Side-chain requirements of a minibinder against a CopY family transcriptional regulator

The site on this CopY family transcriptional regulator posed a mixed chemical problem. Aliphatic side chains lay beside exposed loop backbone, an aspartate, an arginine and a lysine, so a binder had to cover nonpolar surface without leaving polar groups stranded. A 77-residue helical minibinder was varied against it, and each mutant was built on and compared with the baseline, the best design up to that point. All structures and effects were computed, and none was measured experimentally.

Target sequence: MLAALHTAEGPVTAGWVQDRLAADLAYTTVMTVLARLLAKGAVTRRREGRSFLWKPAADEAALAAWKMHRVLDSEQDRRAVLASFITRLPEGEEQLLRELLDQASDED

Starting binder: SPPPSDKKKLKQILVIAEVLKYGYDPDDEEDQKFLKELQDLAKAIEDPDLAKKALEALEIIKTDPEEGFKRLEAIAQ

Modelled complex:
Amino acid sequence: MLAALHTAEGPVTAGWVQDRLAADLAYTTVMTVLARLLAKGAVTRRREGRSFLWKPAADEAALAAWKMHRVLDSEQDRRAVLASFITRLPEGEEQLLRELLDQASDED
Amino acid sequence: SPPPSDKKKLKQILVIAEVLKYGYDPDDEEDQKFLKELQDLAKAIEDPDLAKKALEALEIIKTDPEEGFKRLEAIAQ
């Protein structure tokens, strides 16, 4: 699927993806796969009228963040994992983290 | 080379398995549903050697998603 999206010269519809794959997959299956890839940060979408246009995620940060959440979810002691992660932050990134957390709270 | 019907099934498996390539969470109901669907597709493969290899690759996805996916790609070549 991502290989097909990379052959496009821009965002594309799920119908375009279905035709490009030529795998005889139902449209609803293609939509379900795209939605799950979106949830995992592997693709992004933009609404255009009544449909969505899909493209590969350009931002490695989104995929990395998803992997970090999986690590946290797989561990029994999330507090210990977070504490260890924070202790190992490079100098300057502790302050950046505080600023990002403050911004996230203001957007509730 | 695989029969034409098995080539289509392997291609479908690769498309669907891409959702698990970036990680498999055994406690996530959606990931579990995708893996179950993939296993059912793999069991429907007519060539028993290809079916076995596909099911083995899907088992590897449970612990090493990128390696499991890479093995599926190799089978589909």

The first mutant was P3S/K8E. Binder P3 had no lasting target contact, while K8, in helix 1, formed a salt bridge with target D24. With both swaps in place, the binder was predicted to bind better, and it became the baseline. S3 stayed off the interface, and E8 hydrogen-bonded to the backbone of target D24, which may have outweighed the nearness of two negative charges.

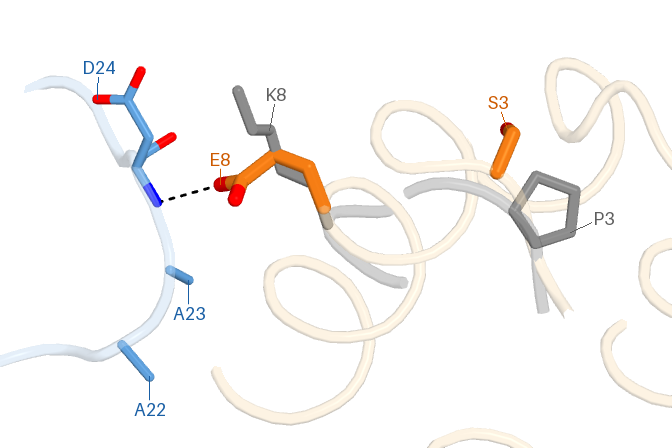
K8E and P3S with target A22, A23 and D24, showing old side chains in gray, new ones in orange and target residues in blue. Dashes in these pictures mark polar contacts in a single prediction; the discussion ignores those that don't recur across predictions.

V19D/D25W replaced a helix 1 valine resting against target V33, R36 and L37, and a loop aspartate grazing target R70. Its predicted effect was to reduce binding greatly. Although D19 found backbone hydrogen bonds and W25 lay against target K40, W66 and R70, placing a carboxylate among nonpolar side chains was probably costly.

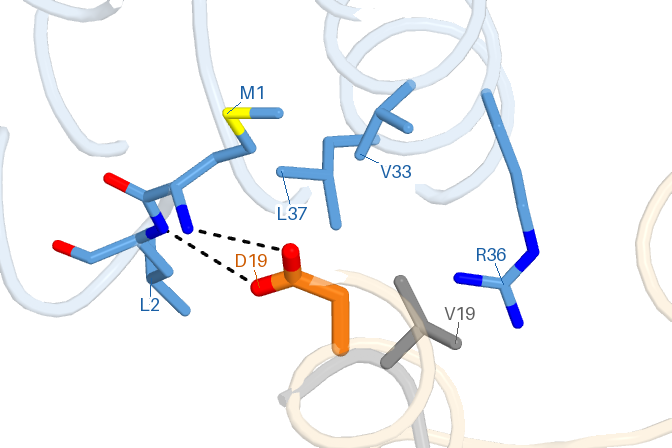
V19D among target M1, L2, V33, R36 and L37.

E18V/V19I altered the same valine and its neighbor E18, which hydrogen-bonded to the backbone of target M1 and L2. The pair amounted to a large loss for predicted binding. V18 touched target L2 and L37 but could not replace those bonds, a likely cause, while the larger I19 lost contact with target L37.

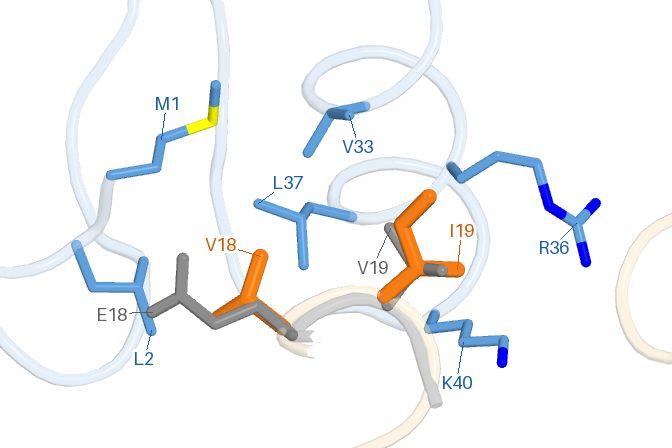
V19I and E18V with target M1, L2, V33, R36, L37 and K40.

V15S changed a helix 1 residue nestled against target M1, L21 and L25. For this binder, the swap hindered modelled binding. Serine only brushed the target, suggesting that this patch needed nonpolar cover.

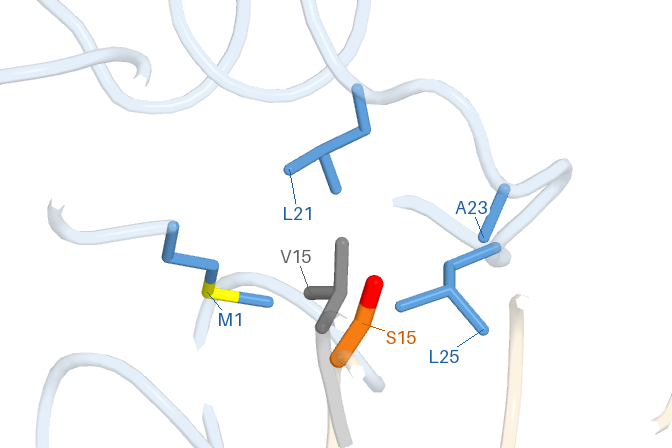
V15S beside target M1, L21, A23 and L25.

In I16F/E30R, the old helix 1 isoleucine touched target T29 and the helix 2 glutamate touched target R36. For this mutant, predicted binding was lower. F16 additionally reached target V33, but binder V15 lost target M1 and L21, and R30 brought positive charge close to target R36. Either disturbance could have been responsible.

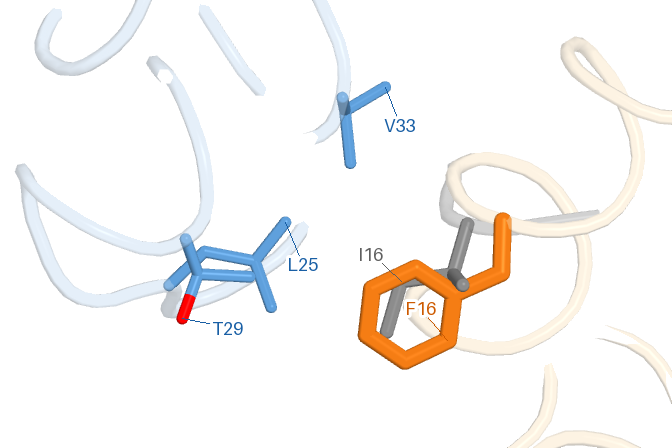
I16F near target L25, T29 and V33.

E8M/E18R/D31E/F34Y changed both backbone-binding glutamates and two helix 2 residues: D31, salt-bridged to target R36 and K40, and F34, lying on target T32 and R36. With these swaps, the binder was expected to bind far worse. E31 kept both bridges and Y34 still met target R36, whereas M8 and R18 lacked the glutamates' hydrogen bonds, plausibly the greater damage.

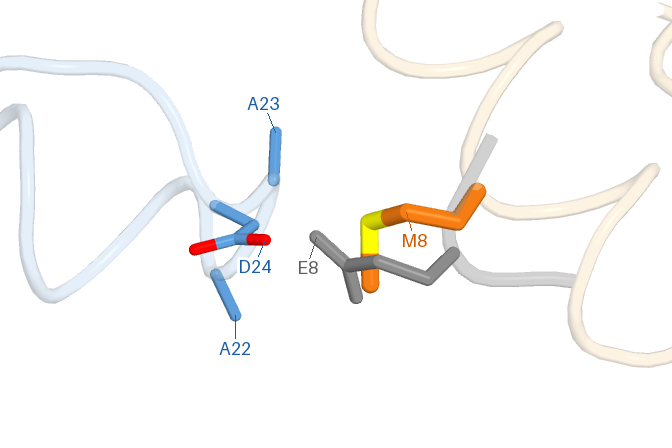
E8M beside target A22, A23 and D24.

V19A shortened the valine that contacted target V33, R36 and L37. Its computed effect was to improve binding, and it was carried into the baseline. A19 retained contact with target R36 and a backbone hydrogen bond to target K40, while binder F34 reached target V33 and the backbone of binder Y24 bonded to target R70. The smaller residue may have let its surroundings settle closer.

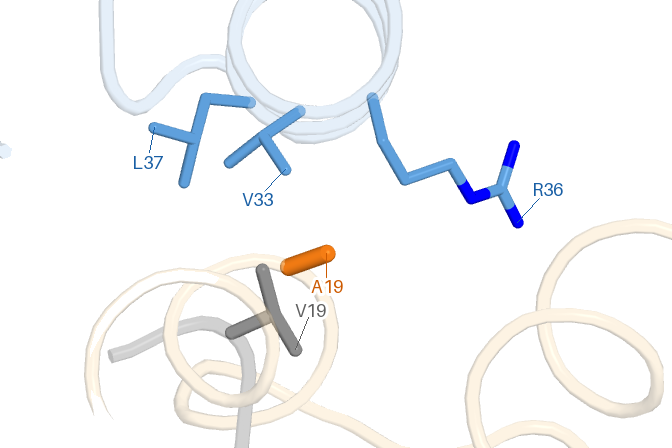
V19A facing target V33, R36 and L37.

E8H/K11F/D25M/F34W replaced binder residues that respectively bonded to target D24, lay along target A22 and A23, formed a salt bridge with target R70, and covered target T32, V33 and R36. This was a large predicted loss. The binder shifted, H8 scarcely reached the target and M25 disengaged. Lost polar contacts and added bulk may both have contributed.

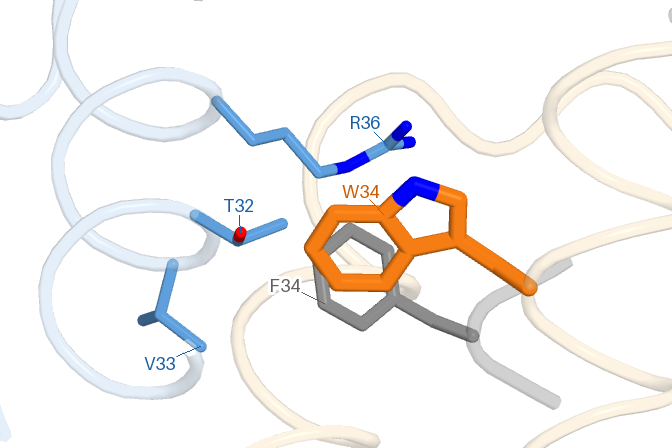
F34W with target T32, V33 and R36.

Y24F removed the hydroxyl from a binder loop residue whose backbone bonded to target R70. For this binder, the swap was about neutral in the predictions and was not retained. The bond persisted, consistent with its needing no hydroxyl.

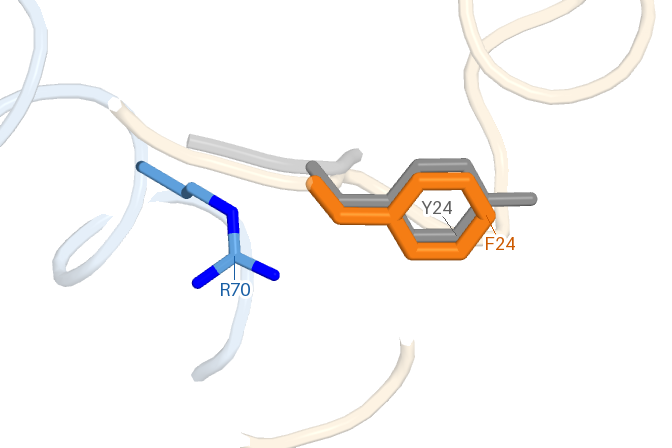
Y24F near target R70.

K11W/Q12L/D25Y/F34N revisited the binder's contacts at positions 11, 25 and 34 and also changed Q12, which bonded to the backbone of target D24 and touched target L25. Predicted binding was much lower. L12 and N34 made only glancing contact, Y25 could form no salt bridge, and binder E8 let go of target D24. Losing both bonds to that target loop probably mattered.

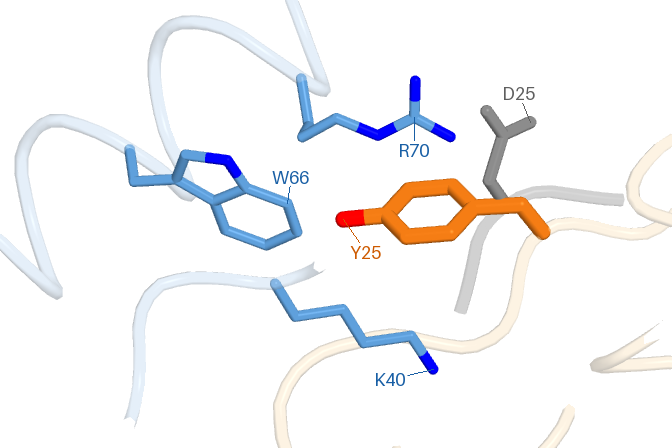
D25Y with target K40, W66 and R70.

D28Y replaced a binder loop aspartate salt-bridged to target R36. With tyrosine in place, the binder was predicted to bind worse. The ring lay against the arginine, apparently a poor substitute for an opposite charge.

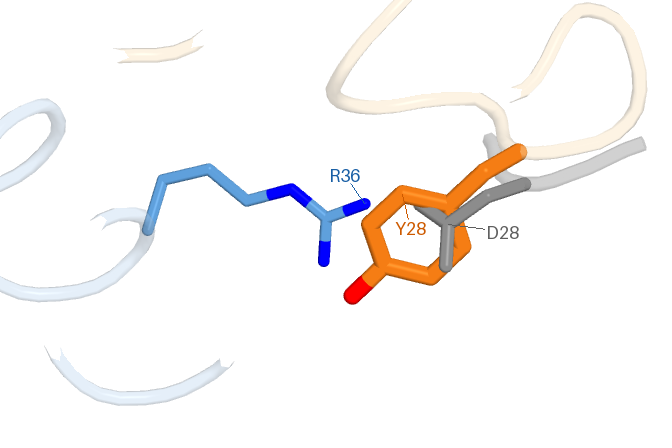
D28Y beside target R36.

L20S changed a helix 1 leucine that merely skimmed target K40. Its modelled effect was to reduce binding. S20 made no stable contact, and binder A19 and Y24 lost their backbone bonds to target K40 and R70. The leucine may have helped position the end of the helix.

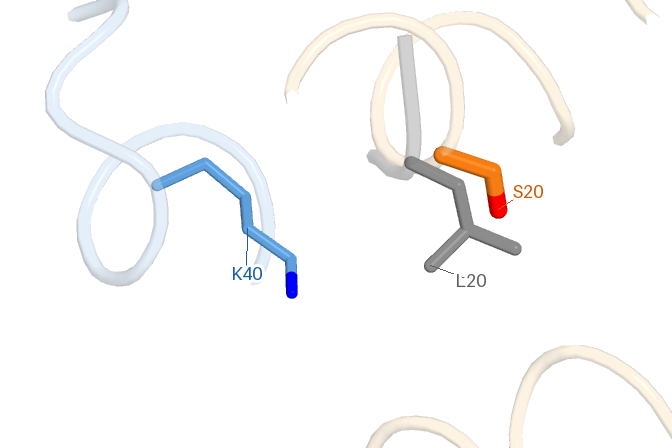
L20S near target K40.

E8K/A19V/E46K/L50I reverted the residues contacting target D24 and R36 and changed two outside the interface. It was a loss for predicted binding. K8 regained its salt bridge and V19 its contacts with target V33 and L37. The result agreed with the earlier gains, although it isolated neither reversal.

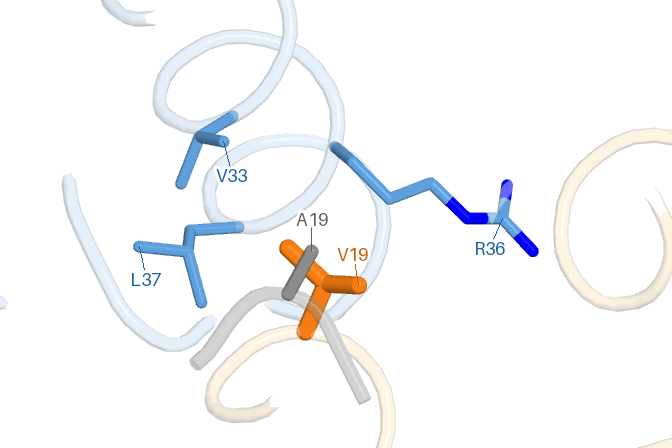
A19V facing target V33, R36 and L37.

In I13L/F34D/L38A/F69Y, only F34 had steadily touched the target, at T32, V33 and R36. For this binder, the combination helped predicted binding and became the baseline. D34 formed another salt bridge with target R36, and binder V15, E18 and Y22 gained contacts, although two backbone bonds were lost. Charge pairing was a plausible reason, but the other three swaps may have adjusted how the helices sat.

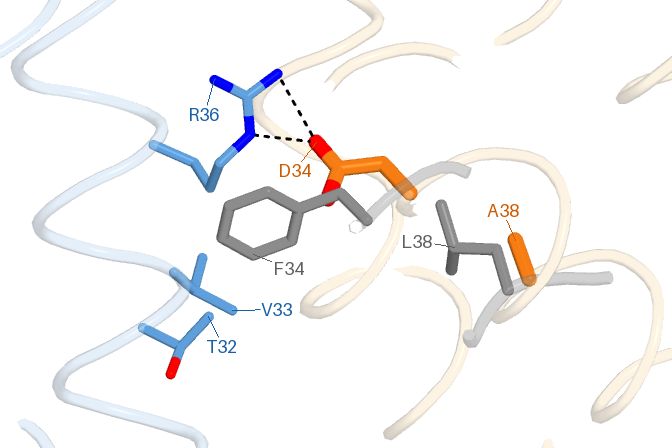
F34D and L38A with target T32, V33 and R36.

K11I replaced the helix 1 lysine lying along target A22 and A23. Computed binding was lower. Isoleucine touched the same pair, and although binder E8 fitted less closely against target D24, the contacts did not clearly explain the result.

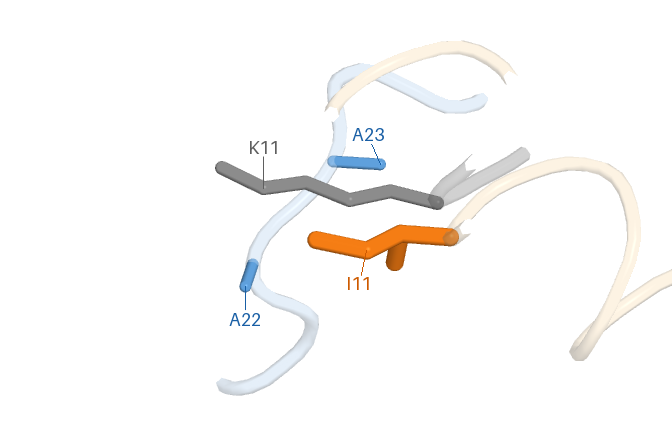
K11I beside target A22, A23 and D24.

Y22K changed the tyrosine near the end of helix 1, seated among target L2, L37, K40 and A42. With lysine there, the binder was predicted to bind far worse. No reliable bound arrangement emerged, so the new contacts were unknown. Presumably a flexible cation suited neither the leucines nor the target's own lysine.

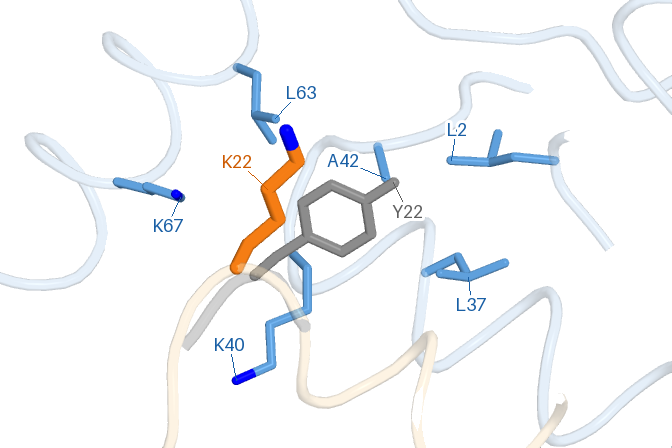
Y22K laid onto the earlier design's pose, with target L2, L37, K40, A42, L63 and K67.

K11S/A19D altered the lysine along target A22 and A23 and the alanine against target R36. Its predicted effect was to reduce binding. D19 formed salt bridges with target R36 and K40, but S11 lost target A22 and binder Y22 lost target K40. The bridges may not have repaid those losses and the cost of stripping water from the aspartate.

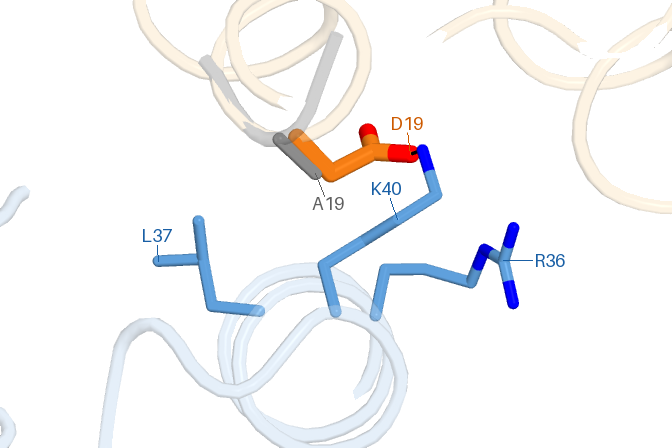
A19D with target R36, L37 and K40.

The best design overall carried P3S/K8E/I13L/V19A/F34D/L38A/F69Y. It was predicted to bind far better than the starting binder, with a confidently modelled interface.

Final binder: SPSPSDKEKLKQLLVIAEALKYGYDPDDEEDQKDLKEAQDLAKAIEDPDLAKKALEALEIIKTDPEEGYKRLEAIAQ

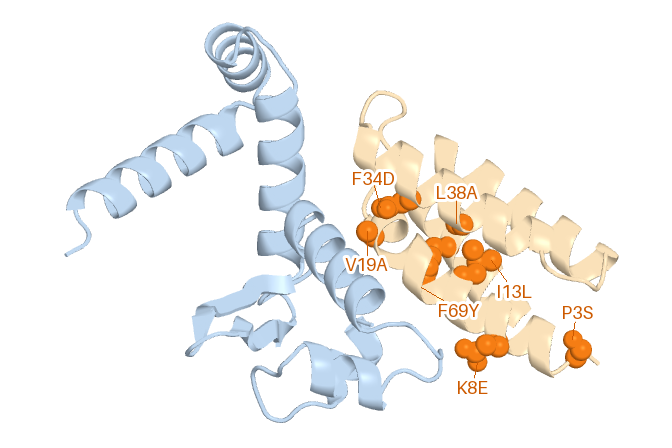
The whole final complex, with the target pale blue, the binder pale orange and side chains that differ from the start as orange spheres.

The predictions favored an interface carried by binder helix 1 and an adjoining acidic cluster. On the helix, they favored nonpolar V15 against target L21, L25 and V33, aromatic Y22 against target L2 and L37, a small alanine at position 19 and a long lysine at position 11, with L20 apparently in a supporting role. Exposed target backbone was best met by hydrogen-bonding side chains: binder E8 and Q12 at target D24, and binder E18 at target M1 and L2. Acidic residues at binder positions 28, 30, 31 and 34 suited the region around target R36 and K40, although only position 28 was tested alone. The predictions argued against serine at binder position 15 or 20 and lysine at 22 and, less certainly because the swaps came in groups, against bulk or charge at 19, positive charge near target R36, and trading backbone hydrogen bonds for nonpolar contact.